The target is TusD, a subunit of a sulfurtransferase complex, from the Alteromonas/Salinimonas group.

Target sequence: MAHYSILITSPPIEDAGIHTAQQFARALPAQGHVLDNVFFYGAGVLNANALSQPASDETFPYQRWQLVQSETECRLIVCITAALKRGIVGEAEALENGDSQYNLKAPFEQAGLGEFFSALHNCNHLVQF

The site centers on the target's last strand and the helix before it. The binder, a 63-residue minibinder, pairs a strand with the former and lays two helices against the latter.

Starting binder: MSVREKLKRGEIVVVETREELLDFLEYNYEELEYEIKNGESRDYDALRGIREEIARTRAELAQ

The structures and changes in binding described here all come from computation, not from laboratory measurement. Each mutant is made from the best design so far, called the reference, and compared with it.

## Mutant 1: p.Phe24Trp

Binder Phe24, in helix 2, rests against target Leu7, Phe117, Leu120 and Leu126. With p.Phe24Trp in place, the binder is predicted to outperform the reference, and the edit is kept. Tryptophan retains those partners, reaches target Phe116 and hydrogen-bonds to target Gln128. The larger ring probably fills this hydrophobic patch better, outweighing the contacts that binder Asn28 and Glu53 lose with target Phe117 and Ser118, respectively.

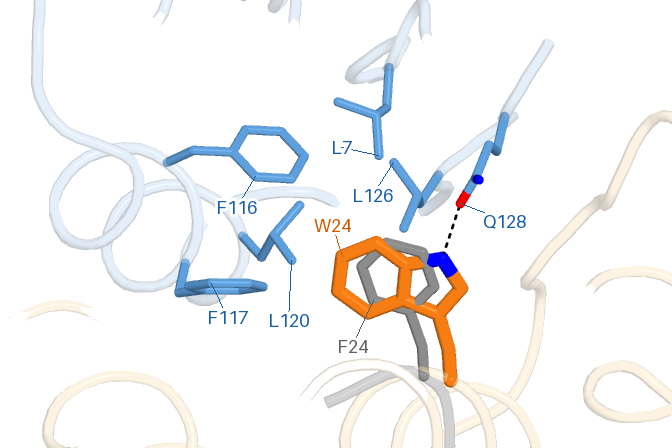
Close-up of p.Phe24Trp, with the old side chain gray, the new one orange, and target Leu7, Phe116, Phe117, Leu120, Leu126 and Gln128 blue. Here and below, any dashes link polar atoms that lie close in one sampled model; a bond that most other predictions lack is treated as absent in the text.

## Mutant 2: p.Glu11Ser

Binder Glu11, in a loop, grazes target Gln128. Predicted binding after p.Glu11Ser is on par with that of the reference, which stays unchanged. Serine's contact is just as faint, suggesting that neither side chain contributes much.

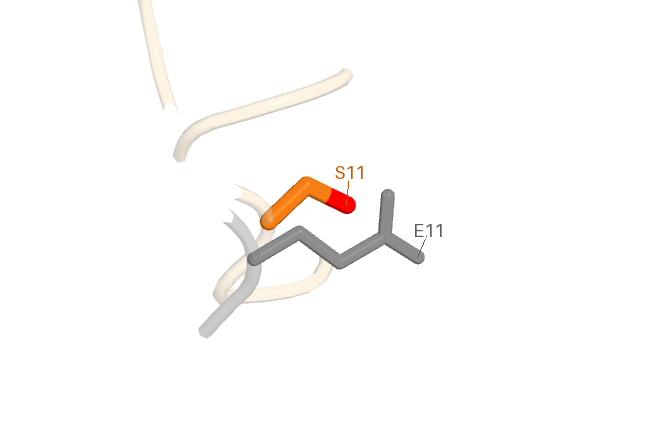
The p.Glu11Ser edit, with no target residue near enough to draw.

## Mutant 3: p.Glu16Arg

Binder Glu16, just past the strand, leans on target His125. Following p.Glu16Arg, the binder is expected to hold the target about as tightly as the reference. Arginine lies against the same histidine, so charge seems to matter little here.

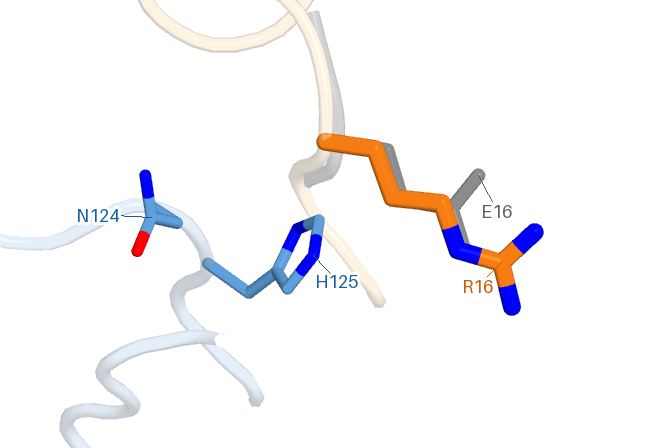
The p.Glu16Arg edit beside target Asn124 and His125.

## Mutant 4: p.Arg56Lys and p.Glu60His

In binder helix 3, Arg56 contacts and hydrogen-bonds to target His121, which Glu60 only brushes. The modeled complex suggests that these edits loosen binding relative to the reference. Lys56 keeps the contact without the hydrogen bond, and His60 has no stable partner. Losing that bond may be the cause, though neither edit is tested alone.

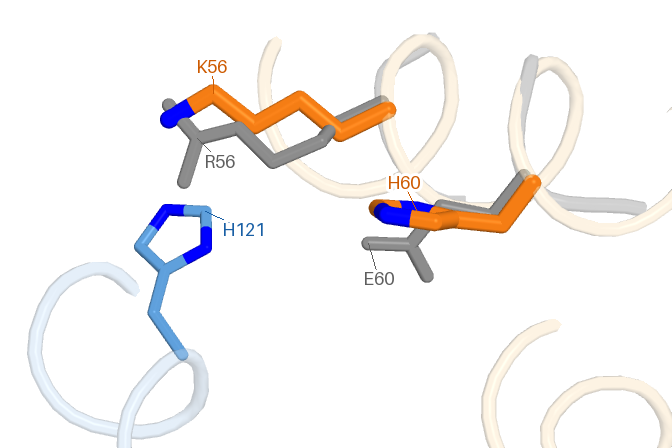
The p.Arg56Lys and p.Glu60His edits with target His121.

## Mutant 5: p.Glu35Asp

Binder Glu35, in helix 2, makes no lasting contact with the target. Compared with the reference, the binder carrying p.Glu35Asp shows essentially no change in predicted affinity. Aspartate keeps the charge and likewise stays unengaged, which probably explains the tie.

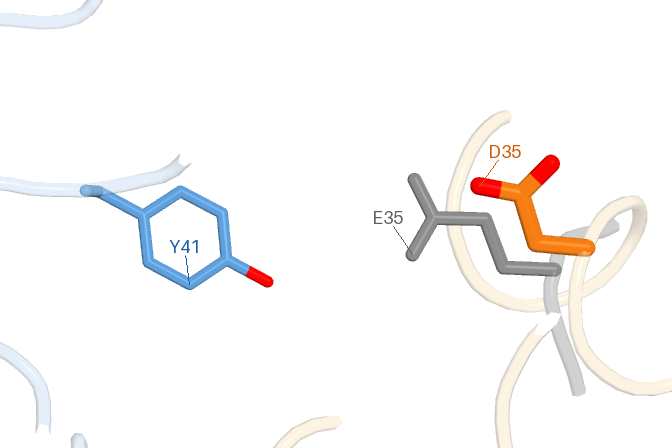
The p.Glu35Asp edit with target Tyr41.

## Mutant 6: p.Val13Leu and p.Ala46Val

Val13, in the binder's strand, shares a backbone hydrogen bond with target Gln128, while Ala46 in helix 3 touches target Leu113. Against the reference, this mutant loses on computed affinity. Its placement on the target is too uncertain to read contacts from. Added bulk at either position might disturb the fit.

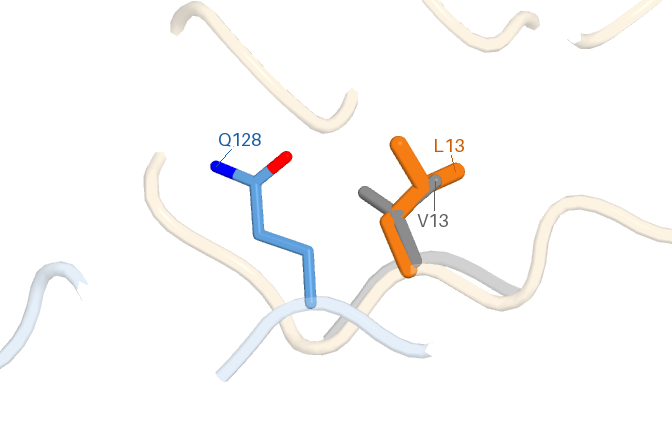
The p.Val13Leu edit with target Gln128.

## Mutant 7: p.Arg18Glu

Binder Arg18, in helix 2, lightly touches target His121 and Cys123. With p.Arg18Glu in place, the binder is predicted to underperform the reference. Glutamate grazes only His121, while binder Glu16 gains a hydrogen bond to target His125. These small shifts do not clearly explain the loss, although a negative charge may be unwelcome near the carbonyl oxygens that end the target helix.

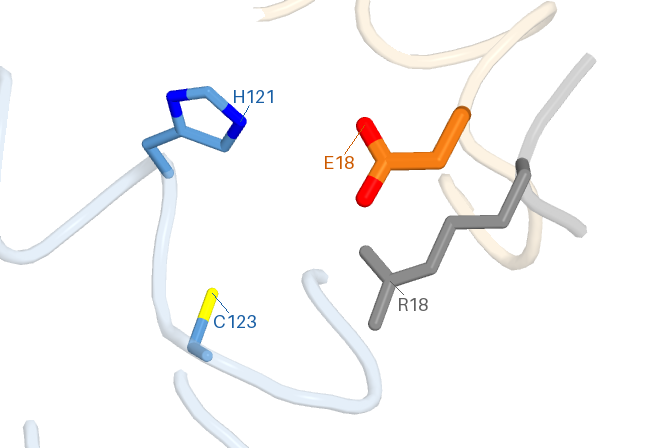
The p.Arg18Glu edit near target His121 and Cys123.

## Mutant 8: p.Leu25Val and p.Ala46Leu

Binder Leu25, in helix 2, meets target Phe117, and binder Ala46 meets target Leu113. Modeled binding after these edits is worse than that of the reference. Val25 falls out of steady contact, Leu46 reaches target Tyr41, Leu113 and Phe117, and binder Trp24 loses Phe117. The shorter valine, the bulkier leucine or both may upset the packing around that ring.

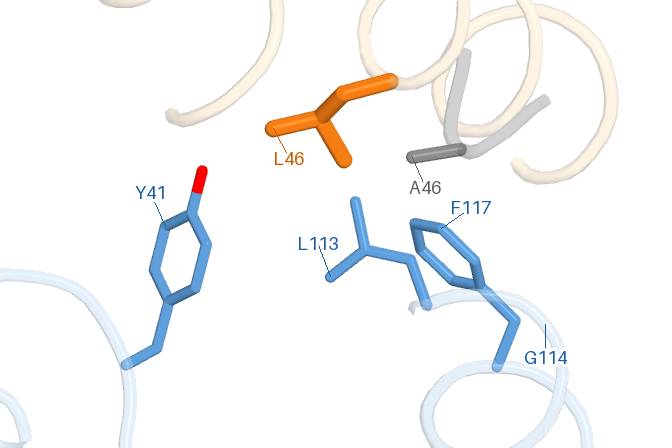
The p.Ala46Leu edit among target Tyr41, Leu113, Gly114 and Phe117.

## Mutant 9: p.Glu16Asn

The reference still has Glu16 lying against target His125. Following p.Glu16Asn, the binder is expected to bind more tightly, and it becomes the reference. Asparagine keeps the contact and adds a hydrogen bond to the histidine. Since glutamate and arginine tie here, the benefit plausibly comes from the geometry of a short, neutral amide.

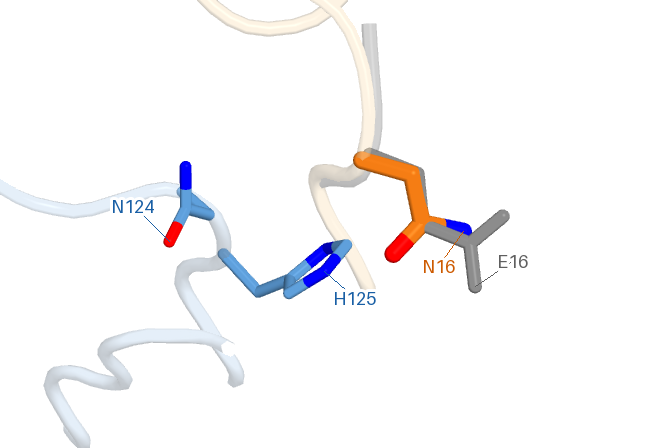
The p.Glu16Asn edit beside target Asn124 and His125.

## Mutant 10: p.Ile12Thr and p.Val14Ala

Binder Ile12, in a loop, sits against target Phe129, and Val14, in the binder's strand, against target Val127. The modeled complex suggests that these edits leave binding about unchanged, so the reference stands. Thr12 still meets Phe129, whereas Ala14 only skims target Leu126 and Val127. The strand may rely more on backbone pairing than on these side chains.

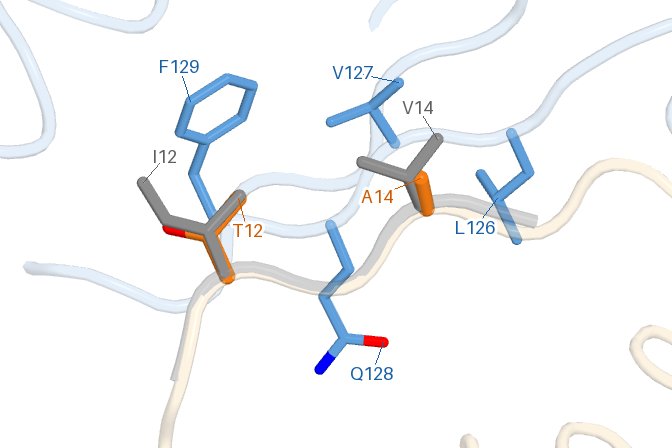
The p.Ile12Thr and p.Val14Ala edits along target Leu126, Val127, Gln128 and Phe129.

## Mutant 11: p.Glu40Ser

Binder Glu40, in a loop, makes glancing contact with target Lys85. Compared with the reference, the binder carrying p.Glu40Ser shows no appreciable change in predicted affinity. Ser40 hydrogen-bonds to the lysine through its backbone, but this apparently adds little, perhaps because water competes for such bonds.

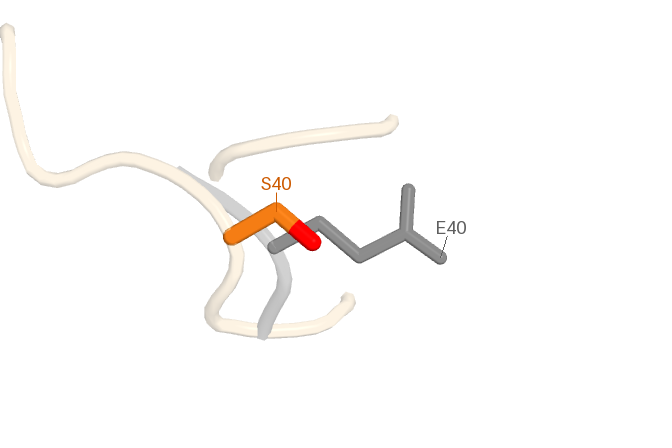
The p.Glu40Ser edit, with no target residue close enough to show.

## Mutant 12: p.Val15Glu

Val15, in the binder's strand, nestles against target Leu126 and shares a backbone hydrogen bond with it. Against the reference, the p.Val15Glu mutant loses heavily on computed affinity. No reliable bound arrangement emerges. A charge in this hydrophobic spot would be costly to bury and could disrupt the strand pairing.

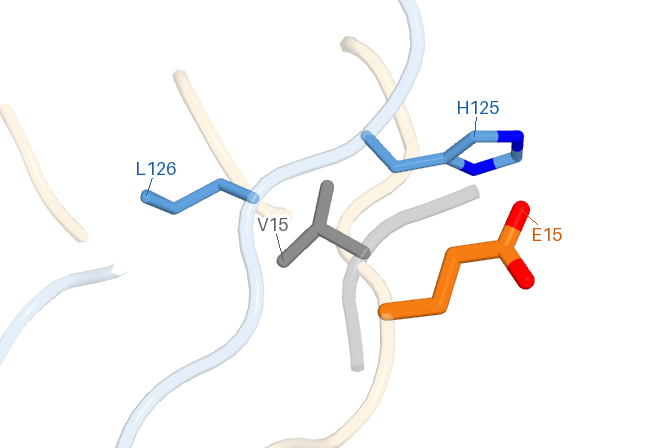
The p.Val15Glu edit with target His125 and Leu126.

## Mutant 13: p.Trp24His and p.Ala59Glu

Binder Trp24 contacts target Leu7, Phe116, Phe117, Leu120 and Leu126 and bonds to Gln128, while Ala59, in binder helix 3, has no steady partner. With both edits in place, the binder is predicted to match the reference, so neither is kept. His24 retains Phe117, Leu126 and the hydrogen bond. Binder Asn28 and Glu53 regain target Phe117 and Ser118, respectively, possibly compensating for the smaller ring. The Gln128 bond, which phenylalanine's ring cannot make, may also matter more than size.

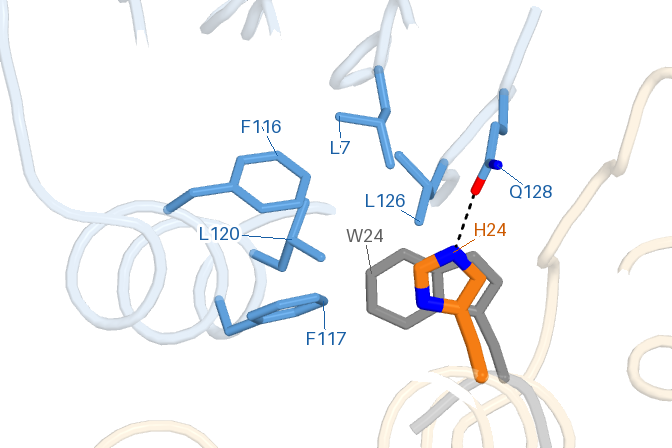
The p.Trp24His edit among target Leu7, Phe116, Phe117, Leu120, Leu126 and Gln128.

## Mutant 14: p.Leu7Tyr

The binder's own Leu7, in helix 1, just reaches target Gln128. Predicted binding after p.Leu7Tyr is far worse than that of the reference. Tyrosine makes fuller contact with Gln128, so the contacts do not explain the drop. Its ring might strain the binder's fold.

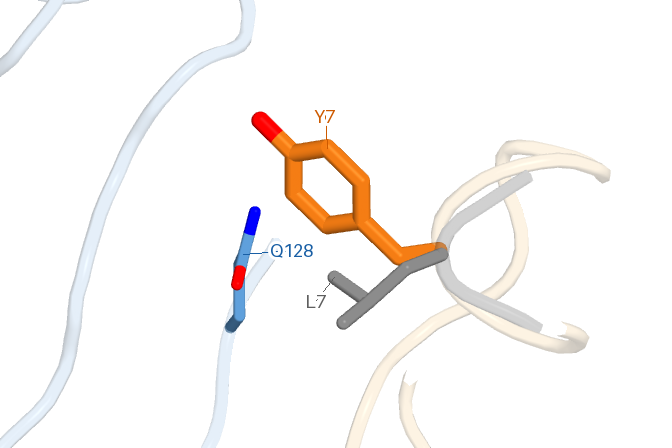
The binder's p.Leu7Tyr edit with target Gln128.

## Mutant 15: p.Ile12Thr

Binder Ile12, which rests on target Phe129, now changes alone. Following p.Ile12Thr, the binder is expected to bind about as tightly as the reference, which keeps isoleucine. Threonine preserves the contact, as in mutant 10, probably because its similarly branched shape suffices.

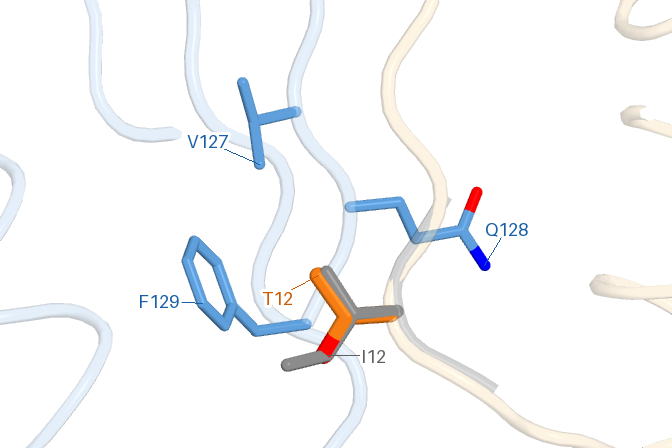
The p.Ile12Thr edit with target Val127, Gln128 and Phe129.

## Mutant 16: p.Glu31Arg and p.Ile50Val

Binder Glu31, in helix 2, has no persistent target contact, while Ile50, in helix 3, presses on target Phe117. The modeled complex suggests that these edits greatly tighten binding relative to the reference, and both are kept.

Arg31 lies against target Tyr41 and hydrogen-bonds to it, and Val50 still meets Phe117. Binder Leu21, Asn28 and Leu32 pick up target Leu120, Phe117 and Leu113, respectively, while binder Leu25 loses Phe117. The long arginine may supply a new anchor as the smaller valine lets the helices settle, but their contributions cannot be separated.

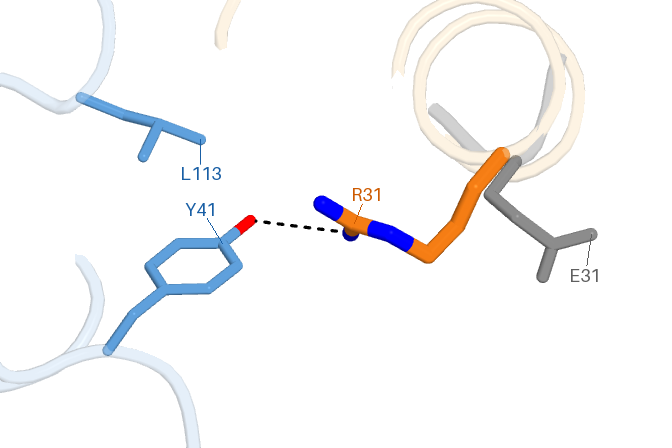
The p.Glu31Arg edit with target Tyr41 and Leu113.

## What the predictions favor

The best design combines p.Glu16Asn, p.Phe24Trp, p.Glu31Arg and p.Ile50Val. Its interface is confidently modeled, and its predicted binding is far better than that of the starting binder.

Final binder: MSVREKLKRGEIVVVNTREELLDWLEYNYERLEYEIKNGESRDYDALRGVREEIARTRAELAQ

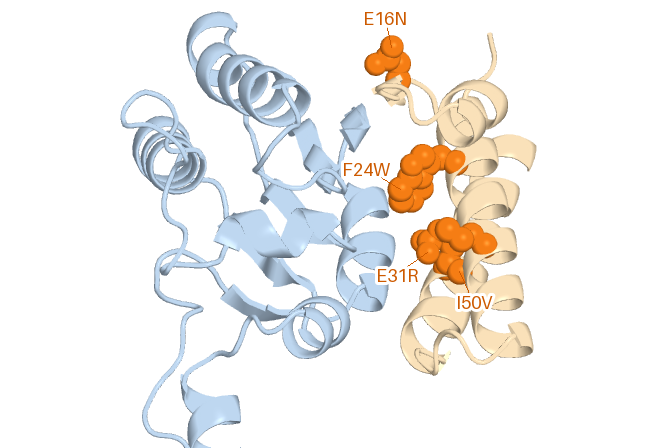
The final complex, with the target pale blue, the binder pale orange and side chains that differ from the start as orange spheres.

Along the target's last strand, the predictions favor backbone pairing through binder Val13 and Val15, followed by a short amide at position 16 that bonds to target His125. Over the hydrophobic patch, they favor a ring at binder position 24 that can also hydrogen-bond to target Gln128. Nonpolar side chains at binder positions 21, 32, 46 and 50 cover target Leu113, Phe117 and Leu120, with Val50 favored together with an Arg31 that reaches target Tyr41. At the end of the target helix, binder Arg18 bonds to the backbone of target Cys123, and binder Glu53, Arg56 and Glu60 gather around target His121.

Binder positions 11, 12, 14, 35, 40 and 59 appear tolerant of the edits tried. The predictions argue most strongly against glutamate at binder position 15 and tyrosine at 7, and also against glutamate at 18. On the less certain evidence of paired edits, they discourage enlarging Val13 or Ala46, shortening Leu25, and replacing Arg56 and Glu60.